Engineer: The target is acyl carrier protein from Pseudomonadota, a small protein that carries growing fatty acyl chains. Its sequence is: MTNEEQSRTDIRRFVLEDLLLNDAASMPKDDESFLDTGTIDSTGVLEIVMFLEQSYKFKVLDRELVPENLDSIDRLVDFVKRKTHAA

The starting binder is a nanobody, numbered sequentially along the chain rather than by an antibody scheme: QVQLVESGGGSVQAGGSLRLSCAASGRTSSLAGTAWFRQAPGKERENVAVIYFWLGLTYYAESVKGRFTISRDNAKNTVYLQMNSLKPEDTAVYYCAAFDSDGPGDSGFGDPDYWGQGTQVTVSS

Here is the predicted structure of the unmutated complex.
């Protein structure tokens, strides 16, 4: 399993289990916006940020709190890839 | 490539209110947020309030919580600071600052990419 495949699995699990409380019907597709669909609110996005910081040992900067980095599972996976390769 | 222009400063008696505006122009599409800082004479500049544009989250210094409100007009590239219940210790030059999502740096709060010229707020007792 690639690092990208592993981070996607970890992020999906966190979203489903910790934020959606195992309500699989509410789970967004990997390319769906969290905030536009309303499946995950801004508080939930911040919980995802804390999860990423703990799991991958980087800090999310204030300037990085933008939808291009954080507003879907695909974007989170790409963001983790960028943060862990840029360090 | 981003210019920030503050307005709305002035003199007011303690207990009064002022509203500051920060108008942004130039390449504003990559801005992630805007903040207000202030600097009193002989003191270090301090962060007063922050707004993060996408999440809509706000932060306030403890000394201003419940009295100051930061807000944004999403259509106009303008951020406001509503200052109520003003005290003499709020006297300072207030600066608008902005964070570029593409900017350099690894600092947390208080490392903005762009700064305005400042506007004086004077609160008399």
């Amino acid at each position: 399993m690639t690092n990208e495949e592993q981070s996607r699995t970890d992020i999906r699990r966190f979203v489903l289990e910790d934020l959606l409380l195992n309500d699989a019907a509410s789970m967004p597709k990997d390319d769906e916006s969290f905030l536009d669909t309303g499946t995950i609110d801004s508080t939930g996005v911040l919980e995802i940020v804390m999860f990423l910081e703990q799991s991958y040992k980087f800090k999310v900067l204030d300037r990085e709190l933008v939808p291009e980095n954080l507003d879907s599972i695909d974007r989170l996976v790409d963001f983790v890839k960028r943060k862990t390769h840029a360090a | 490539q981003v210019q920030l222009v503050e307005s709305g400063g002035g003199s007011v008696q303690a207990g009064g209110s002022l509203r500051l505006s920060c108008a942004a122009s130039g390449r504003t599409s990559s801005l992630a947020g805007t903040a207000w800082f202030r600097q009193a004479p002989g003191k270090e500049r301090e962060n007063v309030a922050v707004i993060y544009f996408w999440l809509g989250l706000t932060y306030y210094a403890e000394s201003v919580k419940g009295r100051f409100t930061i807000s944004r007009d999403n259509a106009k590239n303008t951020v406001y600071l509503q200052m109520n219940s003003l005290k003499p210790e709020d006297t300072a030059v207030y600066y608008c600052a902005a964070f570029d999502s593409d900017g350099p740096g690894d600092s947390g709060f208080g490392d903005p990419d762009y700064w305005g010229q400042g506007t004086q707020v004077t609160v008399s007792s």

Where does it sit?

Analyst: On a site formed by the target's helix residues S42, V45, L46, D62, R63, P67, L70 and D71 and loop residues L35, L61, L65 and V66. The binder's CDR2 covers the largely hydrophobic part, while CDR3 lies around D62 and R63. All structures and mutation effects here are computed predictions, not measurements.

Engineer: Each variant is compared with the parent, the best design so far. In CDR2, W54 rests against the target's L35, V45, L65, V66, P67, L70 and D71. What does W54A do?

Analyst: Predicted affinity falls, and the variant cannot be placed reliably on the target. Alanine probably leaves empty the hydrophobic hollow that the indole ring fills.

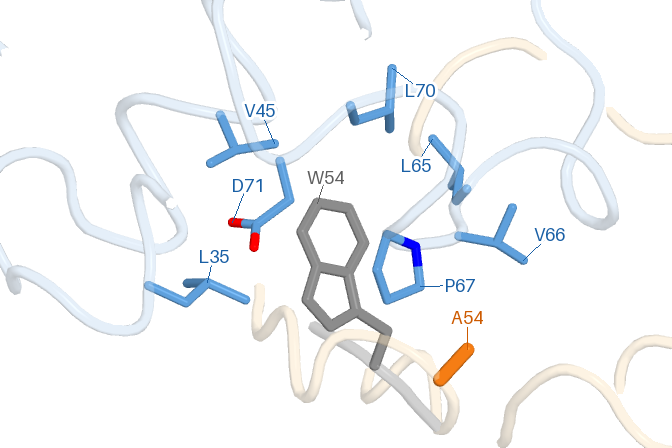
W54A beside target L35, V45, L65, V66, P67, L70 and D71, with the old side chain gray, the new one orange and the target's residues blue. Here and below, any dashes link polar atoms that lie close in one sampled model; the text counts only contacts that most of the models share.

Engineer: The binder's L57, also in CDR2, contacts target L46. What about L57V?

Analyst: Predicted binding is essentially unchanged, so the parent stays. The shorter valine only grazes L46, and the binder's P104 loses its backbone hydrogen bond to target R63. Neither contact seems decisive.

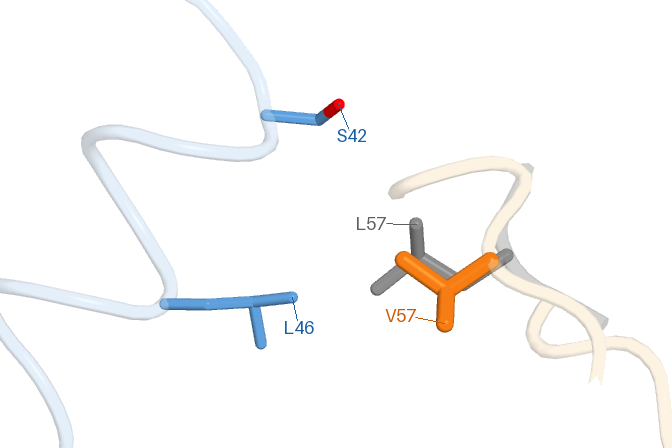
L57V with target S42 and L46.

Engineer: Nearby L55 lies against the target's S42, V45 and L46. How does L55R fare?

Analyst: Predicted affinity falls sharply, and no dependable binding arrangement emerges. A long, charged side chain is probably a poor match for this mostly nonpolar helix face.

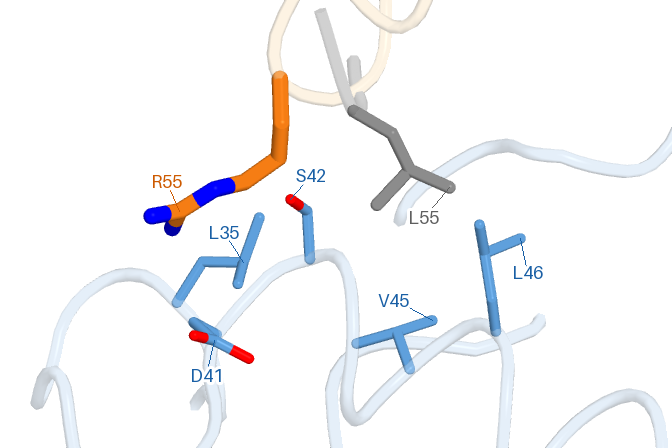
L55R laid onto the parent's pose, with target L35, D41, S42, V45 and L46.

Engineer: In CDR3, F99 has no consistent contact with the target. What happens with F99L?

Analyst: Predicted binding is greatly improved, and this variant becomes the parent. L99 now nestles against target D62 and R63. A smaller, more flexible side chain may fit their aliphatic portions where the rigid ring does not.

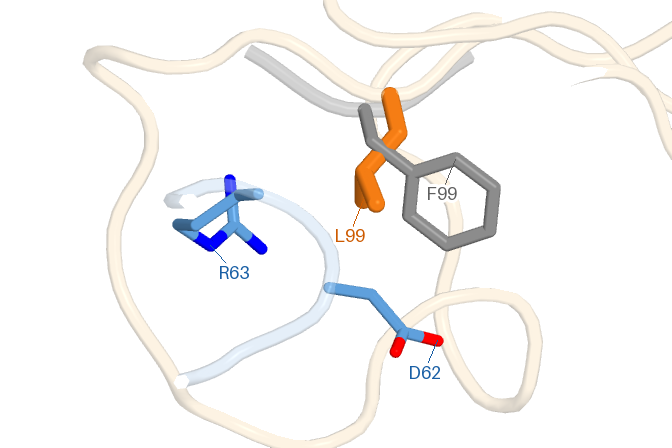
F99L with target D62 and R63.

Engineer: On that parent, L57 still touches target L46. And L57I?

Analyst: There is no real change in predicted affinity, and the mutation is not kept. Isoleucine maintains the L46 contact, which suggests that branching matters little here.

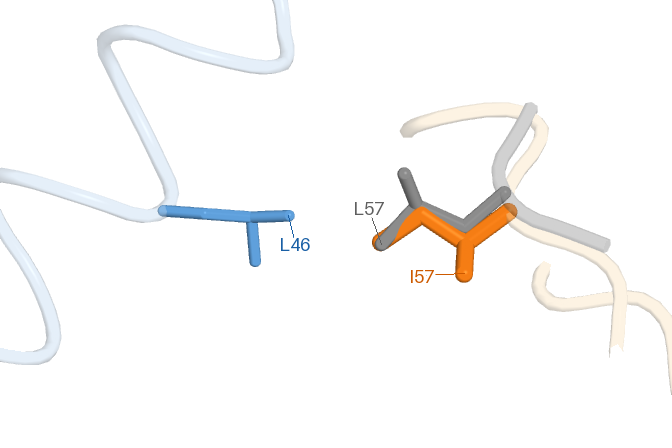
L57I with target L46.

Engineer: T34 in CDR1 makes no regular contact with the target. What does T34M give?

Analyst: Predicted affinity rises, so the parent now carries T34M/F99L. Methionine makes no regular target contact either, so contacts do not explain the gain. It might support the binding loops from within the nanobody.

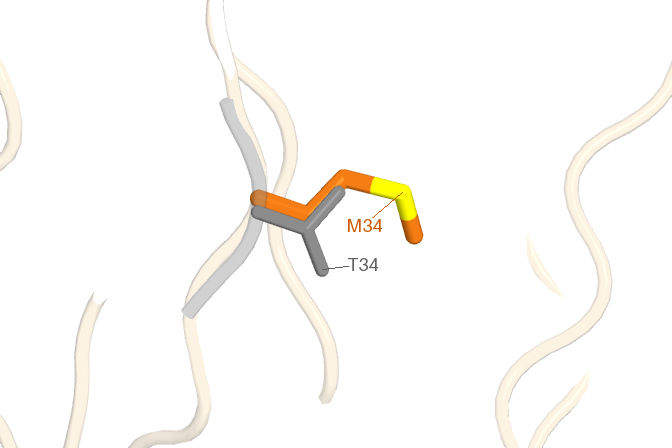
T34M, with no target residue close enough to be drawn.

Engineer: P104 in CDR3 hydrogen-bonds to target R63 through its backbone. What about P104D?

Analyst: Predicted binding holds about level, and proline stays. Aspartate keeps the backbone bond but forms no salt bridge with R63, while the binder's D106 loses touch with target L61. A main-chain bond plausibly depends little on the side chain.

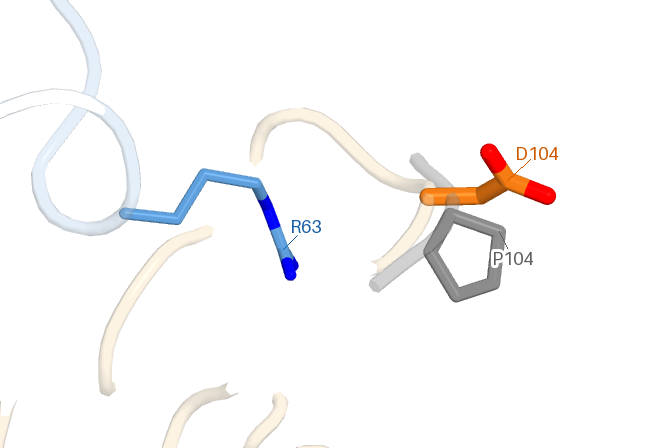
P104D with target R63.

Engineer: L57 remains against target L46. How does L57I behave with M34 present?

Analyst: Again predicted binding is about unchanged, and the parent stands. I57 still meets L46. Together with the valine result, this suggests that the position tolerates various aliphatic residues.

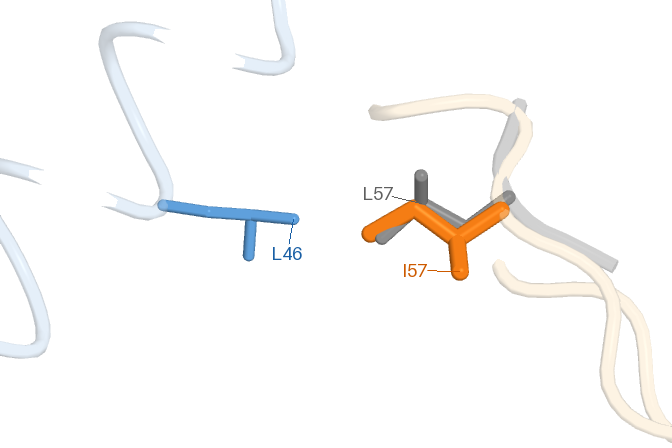
L57I in the parent carrying M34, with target L46.

Engineer: W54 still sits among the target's L35, V45, L65, V66, P67, L70 and D71. What does W54F do?

Analyst: Predicted binding is reduced. Phenylalanine reaches the same residues, although the binder's Y52 no longer contacts target L65. The smaller ring probably fills the hollow less completely, so touching the same neighbours is not enough.

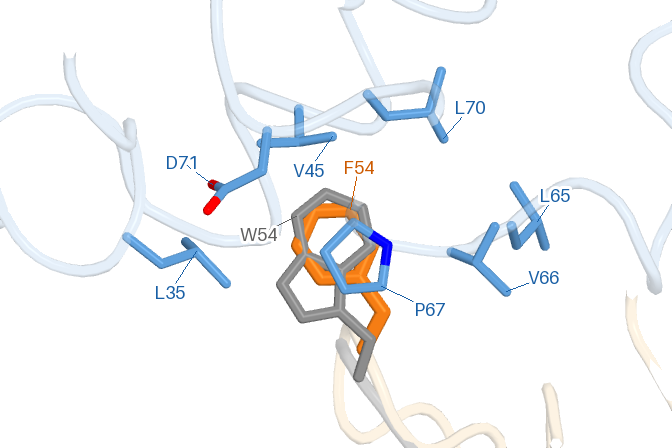
W54F with target L35, V45, L65, V66, P67, L70 and D71.

Engineer: In this parent, G105 of CDR3 makes a backbone hydrogen bond to target R63. And G105L?

Analyst: Predicted affinity falls. The bond disappears, leucine merely brushes the target's L61, R63 and E64, and the binder's D106 comes away from L61. The loop may need glycine's conformational freedom to present its backbone to R63.

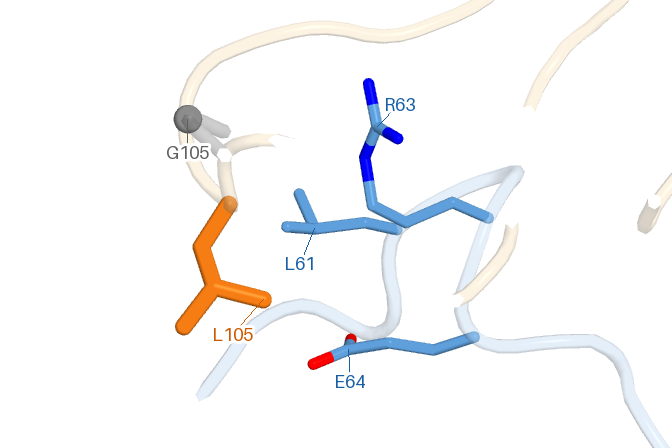
G105L with target L61, R63 and E64.

Engineer: D106 itself leans on target L61. What comes of D106G?

Analyst: The mutation lowers predicted affinity. G106 gains a backbone hydrogen bond to target R63, but the binder's P104 loses its own, and the L61 contact goes. The loop probably rearranges, trading one bond for another while giving up packing.

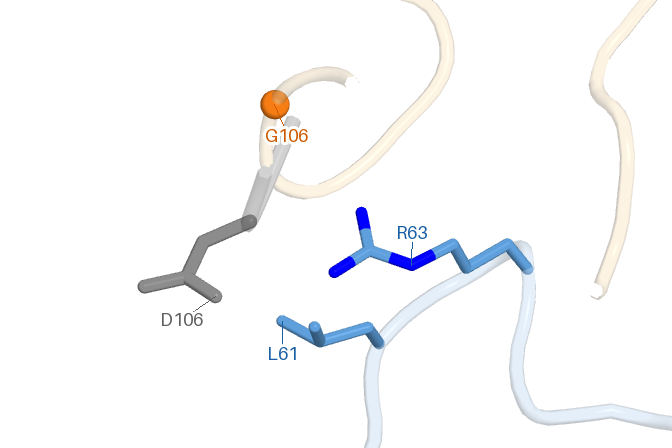
D106G with target L61 and R63.

Engineer: In CDR2, L55 now touches the target's S42 and V45. How about L55V?

Analyst: Predicted binding is greatly reduced. Valine just skims S42, and the binder also loses the contacts of W54 with target L65 and of L57 with target L46. Given the arginine result, being nonpolar may not suffice: leucine's reach and shape seem to seat the whole loop.

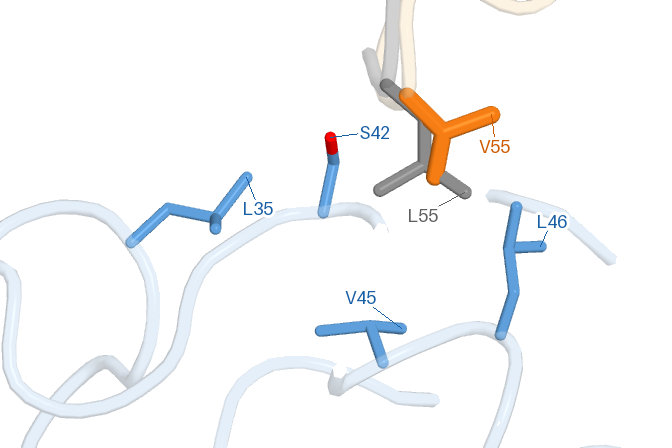
L55V with target L35, S42, V45 and L46.

Engineer: G108 in CDR3 makes only a glancing contact with target D62. What does G108R do?

Analyst: Predicted affinity drops. Arginine lies against target L61 instead of pairing with the acidic D62. The added bulk may disturb the loop with no charge interaction to compensate.

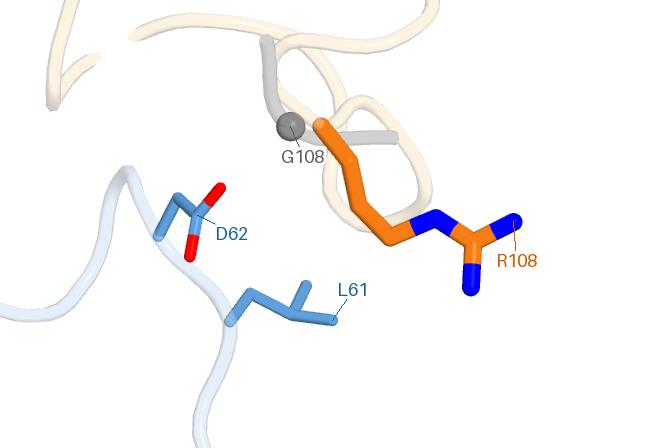
G108R with target L61 and D62.

Engineer: And G108H, replacing the same glycine at the edge of D62?

Analyst: Here too predicted binding is reduced. Histidine hardly reaches D62. Elsewhere, the binder's D100 loses its backbone bond to target R63, D113 loses its salt bridge to R63, and D106 leaves target L61. Both substitutions suggest that this loop accommodates a large side chain poorly at 108.

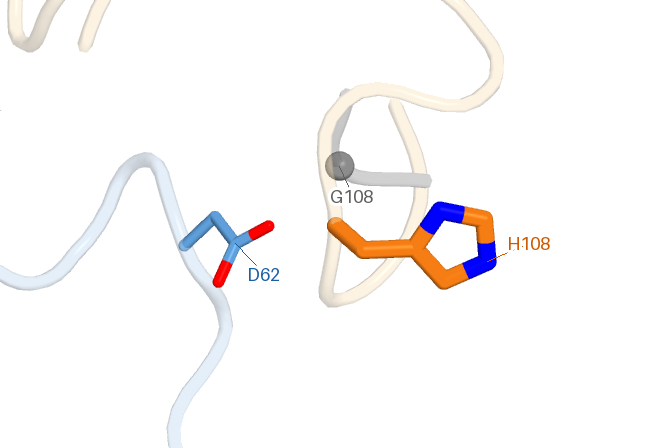
G108H with target D62.

Engineer: F53 in CDR2 has no stable contact with the target. What about F53L?

Analyst: Predicted binding is improved, and F53L joins the parent. Leucine has no stable target contact either, so the cause is uncertain. It may help position the neighbouring binder residues Y52 and W54.

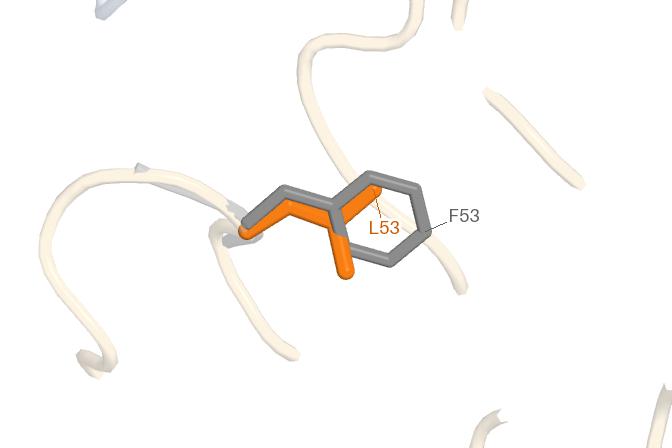
F53L, with no target residue close enough to be drawn.

Engineer: P104 still offers its backbone to target R63. What happens with P104R?

Analyst: Predicted affinity stays about the same, and the parent is retained. R104 keeps that bond, though the binder's G103 loses its backbone bond to R63. Since opposite charges are both tolerated, the side chain here probably contributes little.

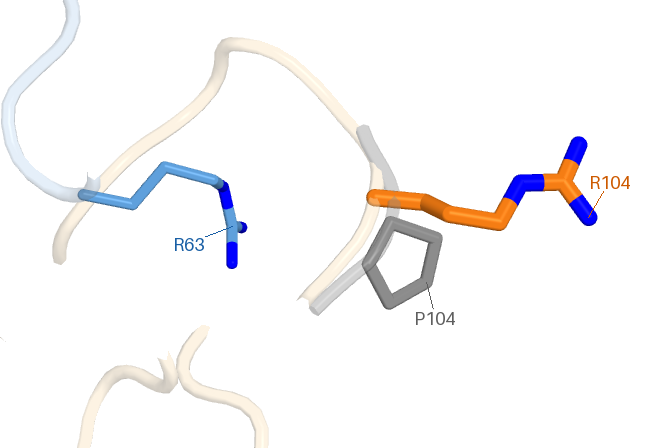
P104R with target R63.

Engineer: Which design is best overall?

Analyst: The one carrying T34M/F53L/F99L, with a confidently modelled interface and predicted binding greatly improved over the start: QVQLVESGGGSVQAGGSLRLSCAASGRTSSLAGMAWFRQAPGKERENVAVIYLWLGLTYYAESVKGRFTISRDNAKNTVYLQMNSLKPEDTAVYYCAALDSDGPGDSGFGDPDYWGQGTQVTVSS

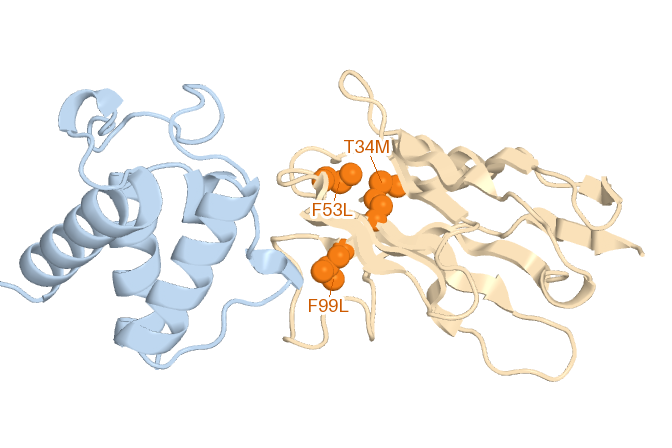
The final complex, with the target pale blue, the binder pale orange and the side chains that differ from the start as orange spheres.

Engineer: So what does this target want from a binder?

Analyst: The predictions favor a close hydrophobic fit from CDR2: tryptophan at 54 in the hollow lined by target L35, V45, L65, V66, P67 and L70, and leucine at 55 against S42 and V45. Position 57, beside target L46, accepts leucine, isoleucine or valine.

Around the target's D62 and R63, they favor leucine over phenylalanine at 99 and a CDR3 that keeps G105, D106 and G108. In the best design, R63 is held by backbone hydrogen bonds from that loop and a salt bridge from D113, while Y52 hydrogen-bonds to D62, though Y52 and D113 are untested by mutation. Position 104 tolerates either charge. Away from direct contact, methionine at 34 and leucine at 53 are preferred.

The changes the predictions disfavor are a smaller residue at 54, arginine or valine at 55, bulk at 105 or 108, and removal of the side chain at 106.